# Mutating a minibinder against a winged helix-turn-helix regulator

The target was a winged helix-turn-helix transcriptional regulator from Corynebacterium, possibly just one domain of the full protein. Its binding site combined a helical surface with a proline-rich loop.

Target sequence: MKAFVDPDLSGGIITPSALTQGQLNSGSATRSFTAQNLLKEIADRWVVLILMSVADGGKRYGEIQAMVEGISQKVLSQRLATLTRLGMLTRTSHPETPPRVVYALTEMGESAVPSARALMNWVEEQAAQ

Starting minibinder, 63 residues: MSREEILKSVYESMKEKIEEQKKENGGIIPEEDIYKLMAQYALQEYGLPEIFTEEEIVKEFAQ

The predicted pose of the binder on its target:
């Protein structure tokens, strides 16, 4: 297994096996993943926009679609499923008539919001120049 | 709650949106395709794919 150096870690070396073991089981909801696999799953603009849409509270599918302009039903469904599988969202079905389904941030998802917001702020600053 | 009661409640919740789409897209998209789009939306909005097929919902939306 190859070791690699993360340039954002002063003096540290991160190996893939260290990222895989242990930390993902300490209260995480569902799945183990490596940093590269997590990045691959969440590194697109739709994930960033979806996380921001639910940052102030859980939302229904149609509310998220309205907040994330231009997203198709297919893409939204796929990204919500991915974020739920990764443990970044909960999907709760309330047994009303008709059922009410709400997507909300988990603790893990909450922890990503400041980073998503910082990226969007930087993007907006560049576009305003 | 029976399947029929759920399906009727889905229609009642969706009927304003269906009518808006028919007004905005009538003459652009066949009416049957509007019902298909709204059925697909309802499957996701109400978490229904394990309960209903798209065709069942389309039939309910079209009467």
């Amino acid at each position: 297994m190859k070791a690699f150096v993360d340039p954002d870690l002063s003096g540290g070396i991160i190996t893939p096996s260290a990222l895989t073991q242990g930390q993902l089981n300490s209260g995480s909801a569902t799945r183990s993943f490596t940093a590269q696999n997590l990045l691959k799953e969440i590194a697109d603009r739709w994930v960033v926009l979806i996380l921001m849409s639910v940052a102030d509270g859980g939302k229904r599918y149609g509310e998220i679609q309205a907040m994330v302009e231009g997203i198709s039903q297919k893409v939204l469904s796929q990204r919500l499923a991915t974020l739920t599988r990764l443990g970044m969202l909960t999907r709760t079905s309330h047994p009303e008539t008709p059922p009410r389904v709400v997507y909300a941030l988990t603790e893990m998802g909450e922890s990503a919001v400041p980073s998503a917001r910082a990226l969007m702020n930087w993007v907006e600053e560049q576009a305003a120049q | 709650m029976s399947r029929e009661e759920i399906l009727k409640s889905v229609y009642e919740s969706m009927k304003e949106k269906i009518e808006e789409q028919k007004k905005e897209n009538g003459g652009i998209i066949p009416e049957e395709d509007i019902y298909k789009l709204m059925a697909q939306y309802a499957l996701q909005e109400y978490g229904l794919p394990e309960i209903f097929t798209e065709e069942e919902i389309v039939k309910e939306f079209a009467q």

At the outset, the binder's second helix lay against target Arg60, Tyr61, Gly62 and Ser77. The end of that helix, the loop after it and the first helix met the target loop of Thr97, Pro98 and Pro99.

All structures, and all verdicts on whether binding rose, fell or held steady, came from computation rather than experiment. Each candidate was made from the best design so far, called the incumbent, and compared with it.

## Candidate 1: Y46L

Binder Tyr46, at the end of helix 2, rested against target Pro98 and Pro99. With leucine there, the design was expected to be a far weaker binder and was discarded. No reliable bound arrangement emerged. Aromatic rings stack well on prolines, and leucine probably lacked the necessary flat face.

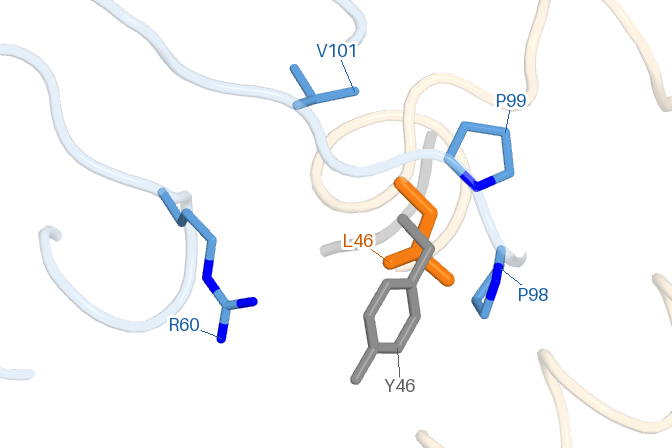
Y46L is shown with the old side chain in gray, the new one in orange, and target Arg60, Pro98, Pro99 and Val101 in blue. Here and below, any dashes link polar atoms that lie close in one sampled model; only those that persist from model to model count as bonds in the text.

## Candidate 2: Q44K

Binder Gln44, in helix 2, lay against target Tyr61 and Ser77. Lysine was computed to be highly unfavorable, so glutamine stayed. The complex could not be modelled with confidence, perhaps because a positive charge was poorly accommodated against this surface.

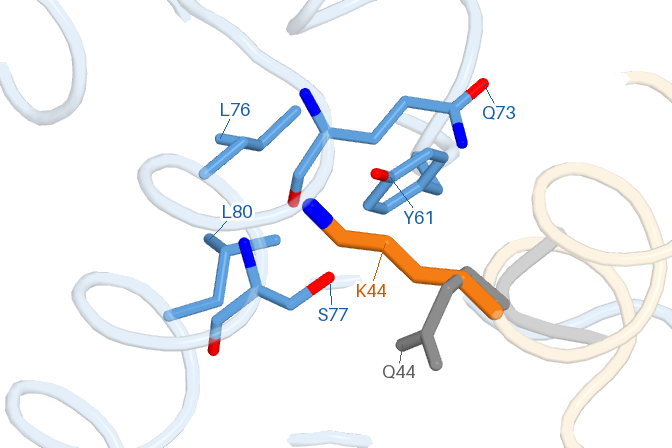
Q44K is laid onto the earlier design's pose, near target Tyr61, Gln73 and Ser77.

## Candidate 3: Q40H

Binder Gln40, also in helix 2, only grazed target Gln73. The histidine version was about level by the score, and the incumbent stood. His40 leaned on Gln73 and hydrogen-bonded to target Ser77, while binder Tyr41 gained a backbone hydrogen bond to Gln73. The added contacts brought no evident benefit.

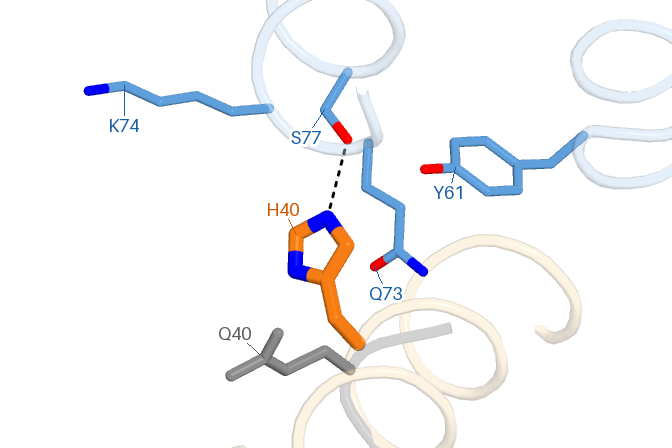
Q40H appears beside target Tyr61, Gln73, Lys74 and Ser77.

## Candidate 4: Y46E

Glutamate took the place of binder Tyr46, the ring covering target Pro98 and Pro99. The candidate was far inferior by the score and was dropped. It had no dependable pose. A carboxylate prefers water and was presumably a poor partner for nonpolar proline rings.

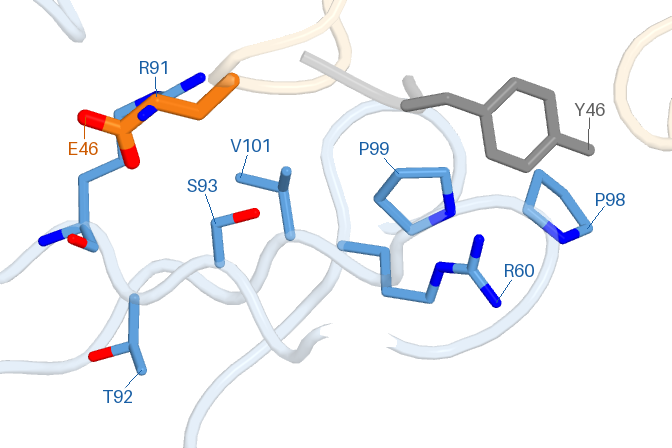
Y46E is laid onto the earlier design's pose, near target Arg60, Arg91, Pro98, Pro99 and Val101.

## Candidate 5: Y41K

Binder Tyr41, in helix 2, sat on target Tyr61 and Gly62. Changing it to lysine was computed to be very unfavorable, and the starting design remained the incumbent. The binder's placement became uncertain. Glycine leaves backbone exposed for a ring to cover, a job that a flexible, charged chain probably did badly.

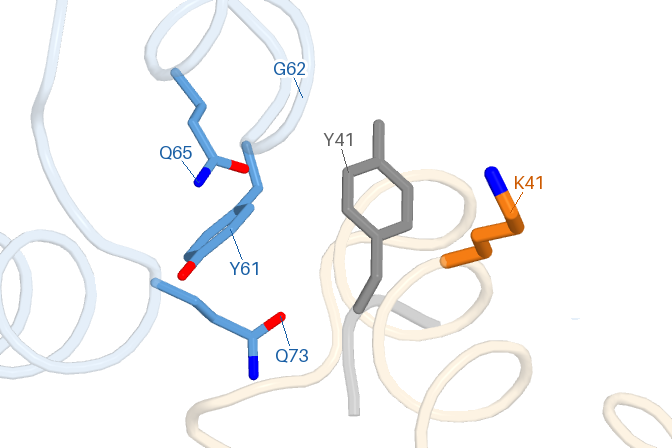
Y41K is drawn with target Tyr61, Gly62, Gln65 and Gln73.

## Candidate 6: L37Y

Binder Leu37, in helix 2, scarcely reached target Gln73. The tyrosine variant was expected to be a much stronger binder and became the incumbent. Tyr37 settled against Gln73, and both it and binder Tyr41 made backbone hydrogen bonds to that residue. The longer side chain seemed to turn a loose edge into a fitted part of the interface.

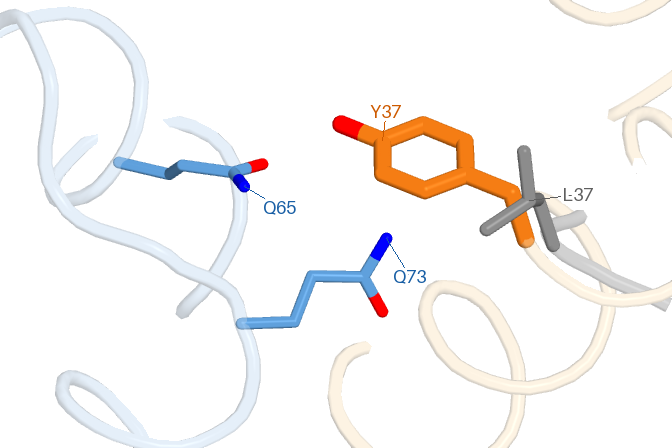
L37Y is shown next to target Gln65 and Gln73.

## Candidate 7: Y46H

Histidine replaced binder Tyr46, which still contacted target Pro98 and Pro99. By the score this was greatly inferior, so tyrosine was kept. His46 touched Pro98 and hydrogen-bonded to the Pro99 backbone, but the pose shifted. Binder Ser13 gained contact with Pro98, binder Glu45 formed a backbone-to-backbone hydrogen bond with target Val101, and binder Gln44 left target Ser77. A smaller, more polar ring apparently could not maintain the original fit.

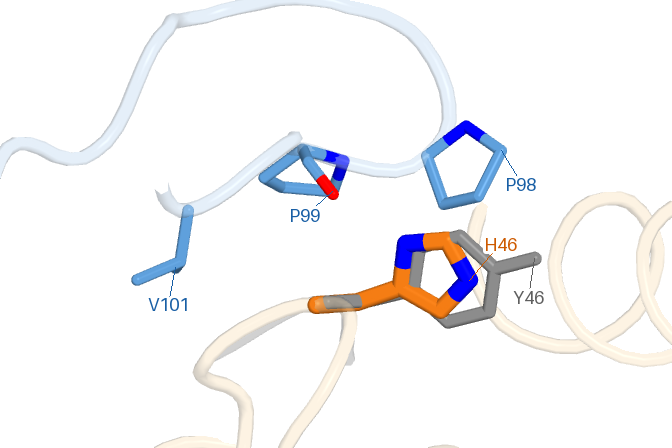
Y46H is shown with target Pro98, Pro99 and Val101, the old binder laid onto the new pose.

## Candidate 8: Y41F

Binder Tyr41 covered target Tyr61 and Gly62 and had a backbone hydrogen bond to Gln73. Removing its hydroxyl to give phenylalanine was computed to be favorable, and Y41F joined L37Y in the incumbent. Phe41 kept the packing without the hydrogen bond. The ring was likely the useful part, while the hydroxyl may have been costly to bury.

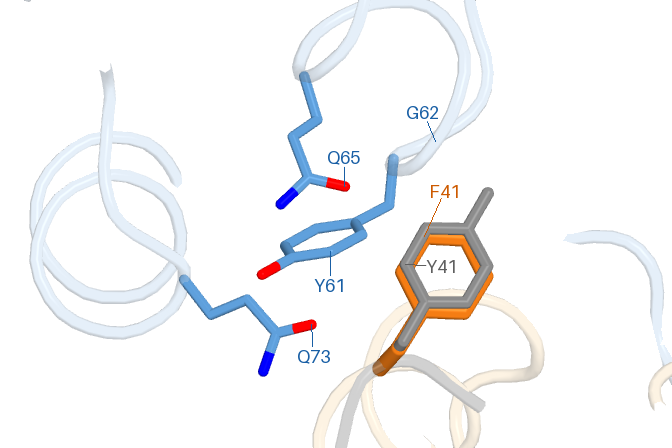
Y41F appears among target Tyr61, Gly62, Gln65 and Gln73.

## Candidate 9: G47A

Binder Gly47, in the loop after helix 2, brushed target Arg91 and Val101. Alanine was expected to give a weaker binder and was not adopted. Ala47 met target Pro99 through packing and a backbone-to-backbone hydrogen bond, and binder Glu45 gained hydrogen bonds to the backbones of target Tyr61 and Val101. However, binder Leu48 came off Pro99, and binder Gln40 lost a hydrogen bond to target Gln73. Glycine may have allowed a turn that alanine strained.

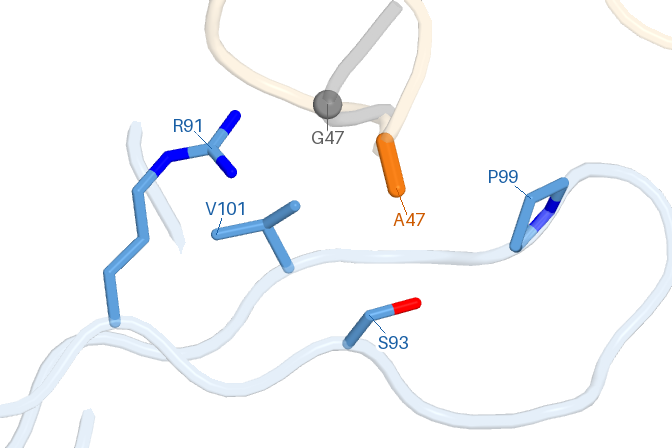
G47A is shown with target Arg91, Ser93, Pro99 and Val101, the old binder laid onto the new pose.

## Candidate 10: S13E

Binder Ser13, in helix 1, touched target Pro98. Glutamate was computed to be roughly neutral, and serine was retained. Glu13 still met Pro98. Binder Glu45 gained a hydrogen bond to the target Tyr61 backbone, while binder Gln40 and Tyr46 lost their respective links to target Gln73 and Pro99. These changes may have offset one another.

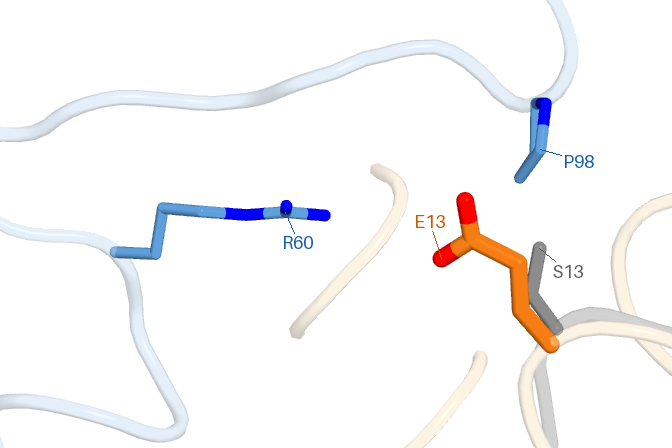
S13E is drawn beside target Arg60 and Pro98.

## Candidate 11: M1P

Met1, at the binder's amino terminus, lay on target Thr97. The proline variant was superior by the score and took over as incumbent. Pro1 only skimmed Thr97, and binder Tyr46 lost contact with target Pro99, so the contacts did not explain the gain.

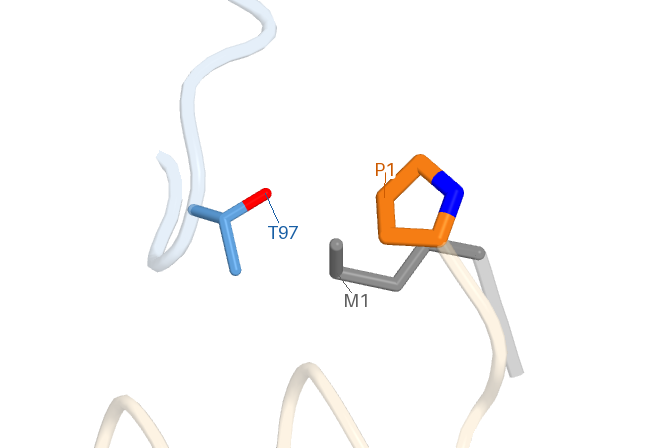
M1P is shown alongside target Thr97.

## Candidate 12: F41L

Binder Phe41, packed against target Tyr61 and Gly62, was changed to leucine. A much weaker binder was expected, and phenylalanine stayed. Leu41 kept Tyr61 but lost Gly62. It also made a backbone hydrogen bond to target Gln73, and binder Tyr46 regained target Pro99. Taken with the lysine result, this suggested that the patch needed a broad ring, with hydrophobicity alone falling short.

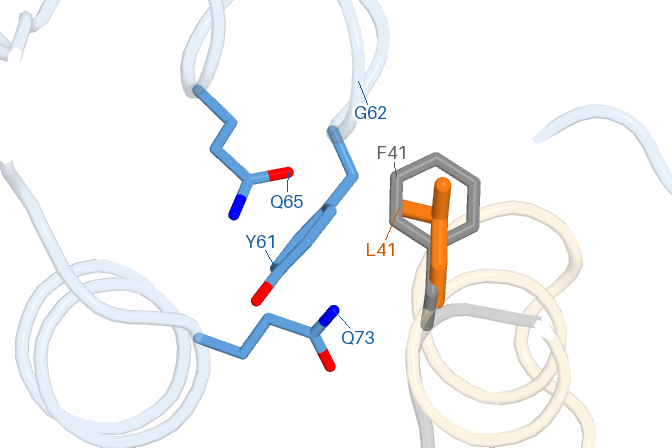
F41L appears with target Tyr61, Gly62, Gln65 and Gln73.

## Candidate 13: P49E

Binder Pro49, in the loop after helix 2, had no lasting contact with the target. Glutamate there was computed to be favorable and was carried forward. Glu49 formed a salt bridge with target Arg91, binder Tyr37 gained a hydrogen bond to target Gln65, and binder Tyr46 again reached target Pro99. The new charge pair plausibly helped, though releasing proline's backbone constraint may also have mattered.

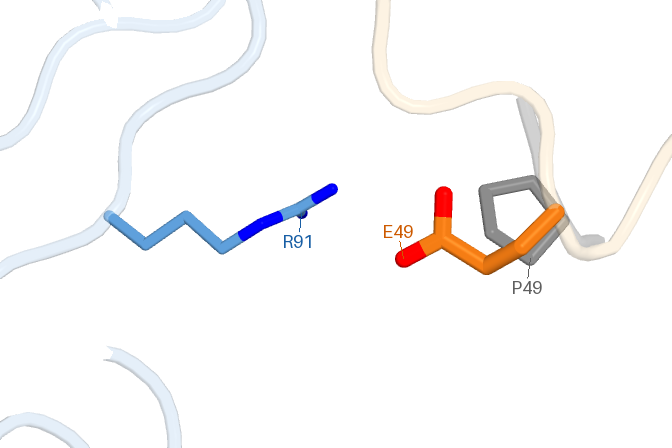
P49E is shown near target Arg91.

## Candidate 14: S9M

Binder Ser9, in helix 1, sat against target Thr97. Methionine proved inferior by the score and was set aside. Met9 touched the same threonine, so the contacts offered no clear cause, although the spot may have suited a small or polar residue.

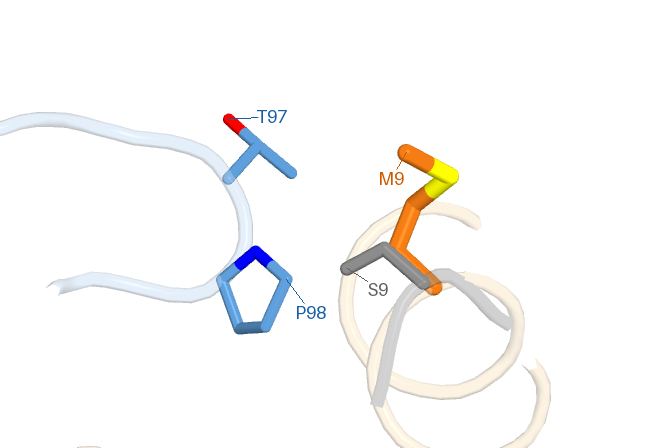
S9M is drawn with target Thr97 and Pro98.

## Candidate 15: E5V

Binder Glu5, in helix 1, made only glancing contact with target Thr97. The valine variant was expected to bind about as well, leaving the incumbent in place. Val5 remained just as peripheral, which probably explained the tolerance, and binder Tyr46 slipped off target Pro99 without evident cost.

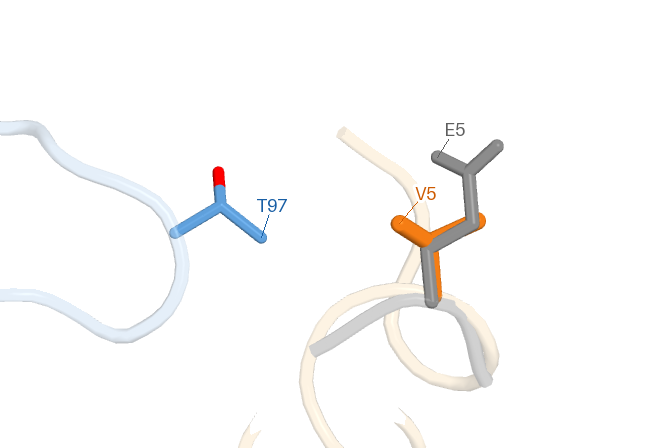
E5V appears next to target Thr97.

## Candidate 16: Q44L

Leucine replaced binder Gln44, the neighbor of target Tyr61 and Ser77. The two designs were comparable by the score, so the mutation was not kept. Leu44 held both contacts, although the pose moved. Since leucine was tolerated and lysine was not, the position seemed to need uncharged bulk more than glutamine's amide.

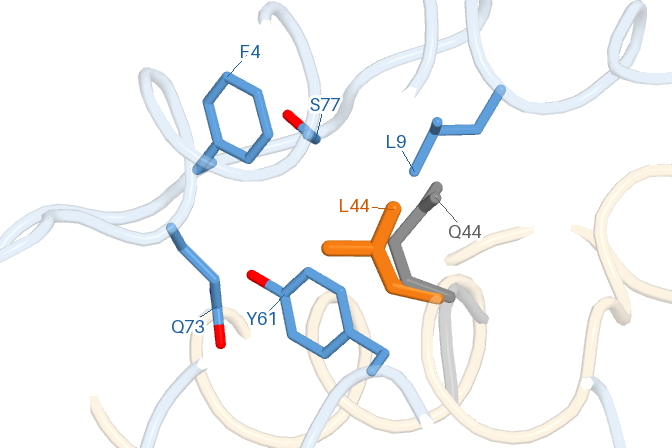
Q44L is shown with target Phe4, Leu9, Tyr61, Gln73 and Ser77, the old binder laid onto the new pose.

## The design carrying M1P, L37Y, Y41F and P49E

The best design overall was candidate 13, which was expected to be a far stronger binder than the starting design.

Final sequence: PSREEILKSVYESMKEKIEEQKKENGGIIPEEDIYKYMAQFALQEYGLEEIFTEEEIVKEFAQ

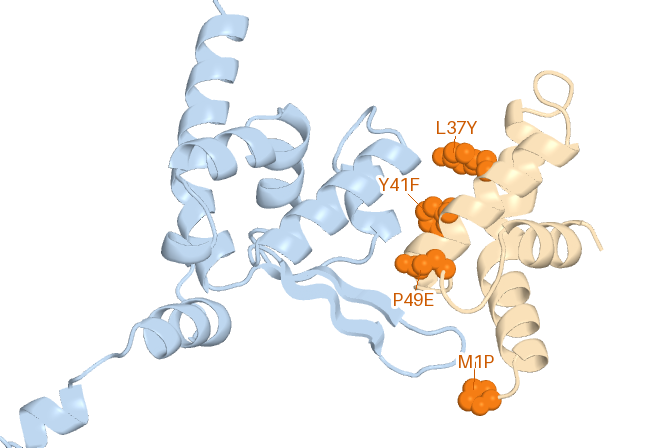
The whole final complex is shown with the target in pale blue, the binder in pale orange and the mutated side chains as orange spheres.

## What this target wanted from a binder

The predictions favored an interface carried by aromatic residues on binder helix 2: Tyr37 against target Gln73 and Gln65, Phe41 over target Tyr61 and Gly62, and Tyr46 on target Pro98 and Pro99. Binder position 44 accepted an uncharged glutamine or leucine against target Tyr61 and Ser77.

Around this core, the preferred model paired acidic binder residues with target arginines, Glu49 with Arg91 and Glu45 with Arg60, though Glu45 was never mutated. The predictions also favored glycine at binder position 47, serine at 9 and, for unclear reasons, proline at 1. The mutations tried at 5, 13 and 40 made little difference.

The changes to avoid, according to the predictions, were losing the ring at binder position 41, replacing Tyr46 even with histidine, placing lysine at 44, and enlarging Gly47 or Ser9. Extra hydrogen bonds were an unreliable guide, since they appeared in better, unchanged and worse candidates alike.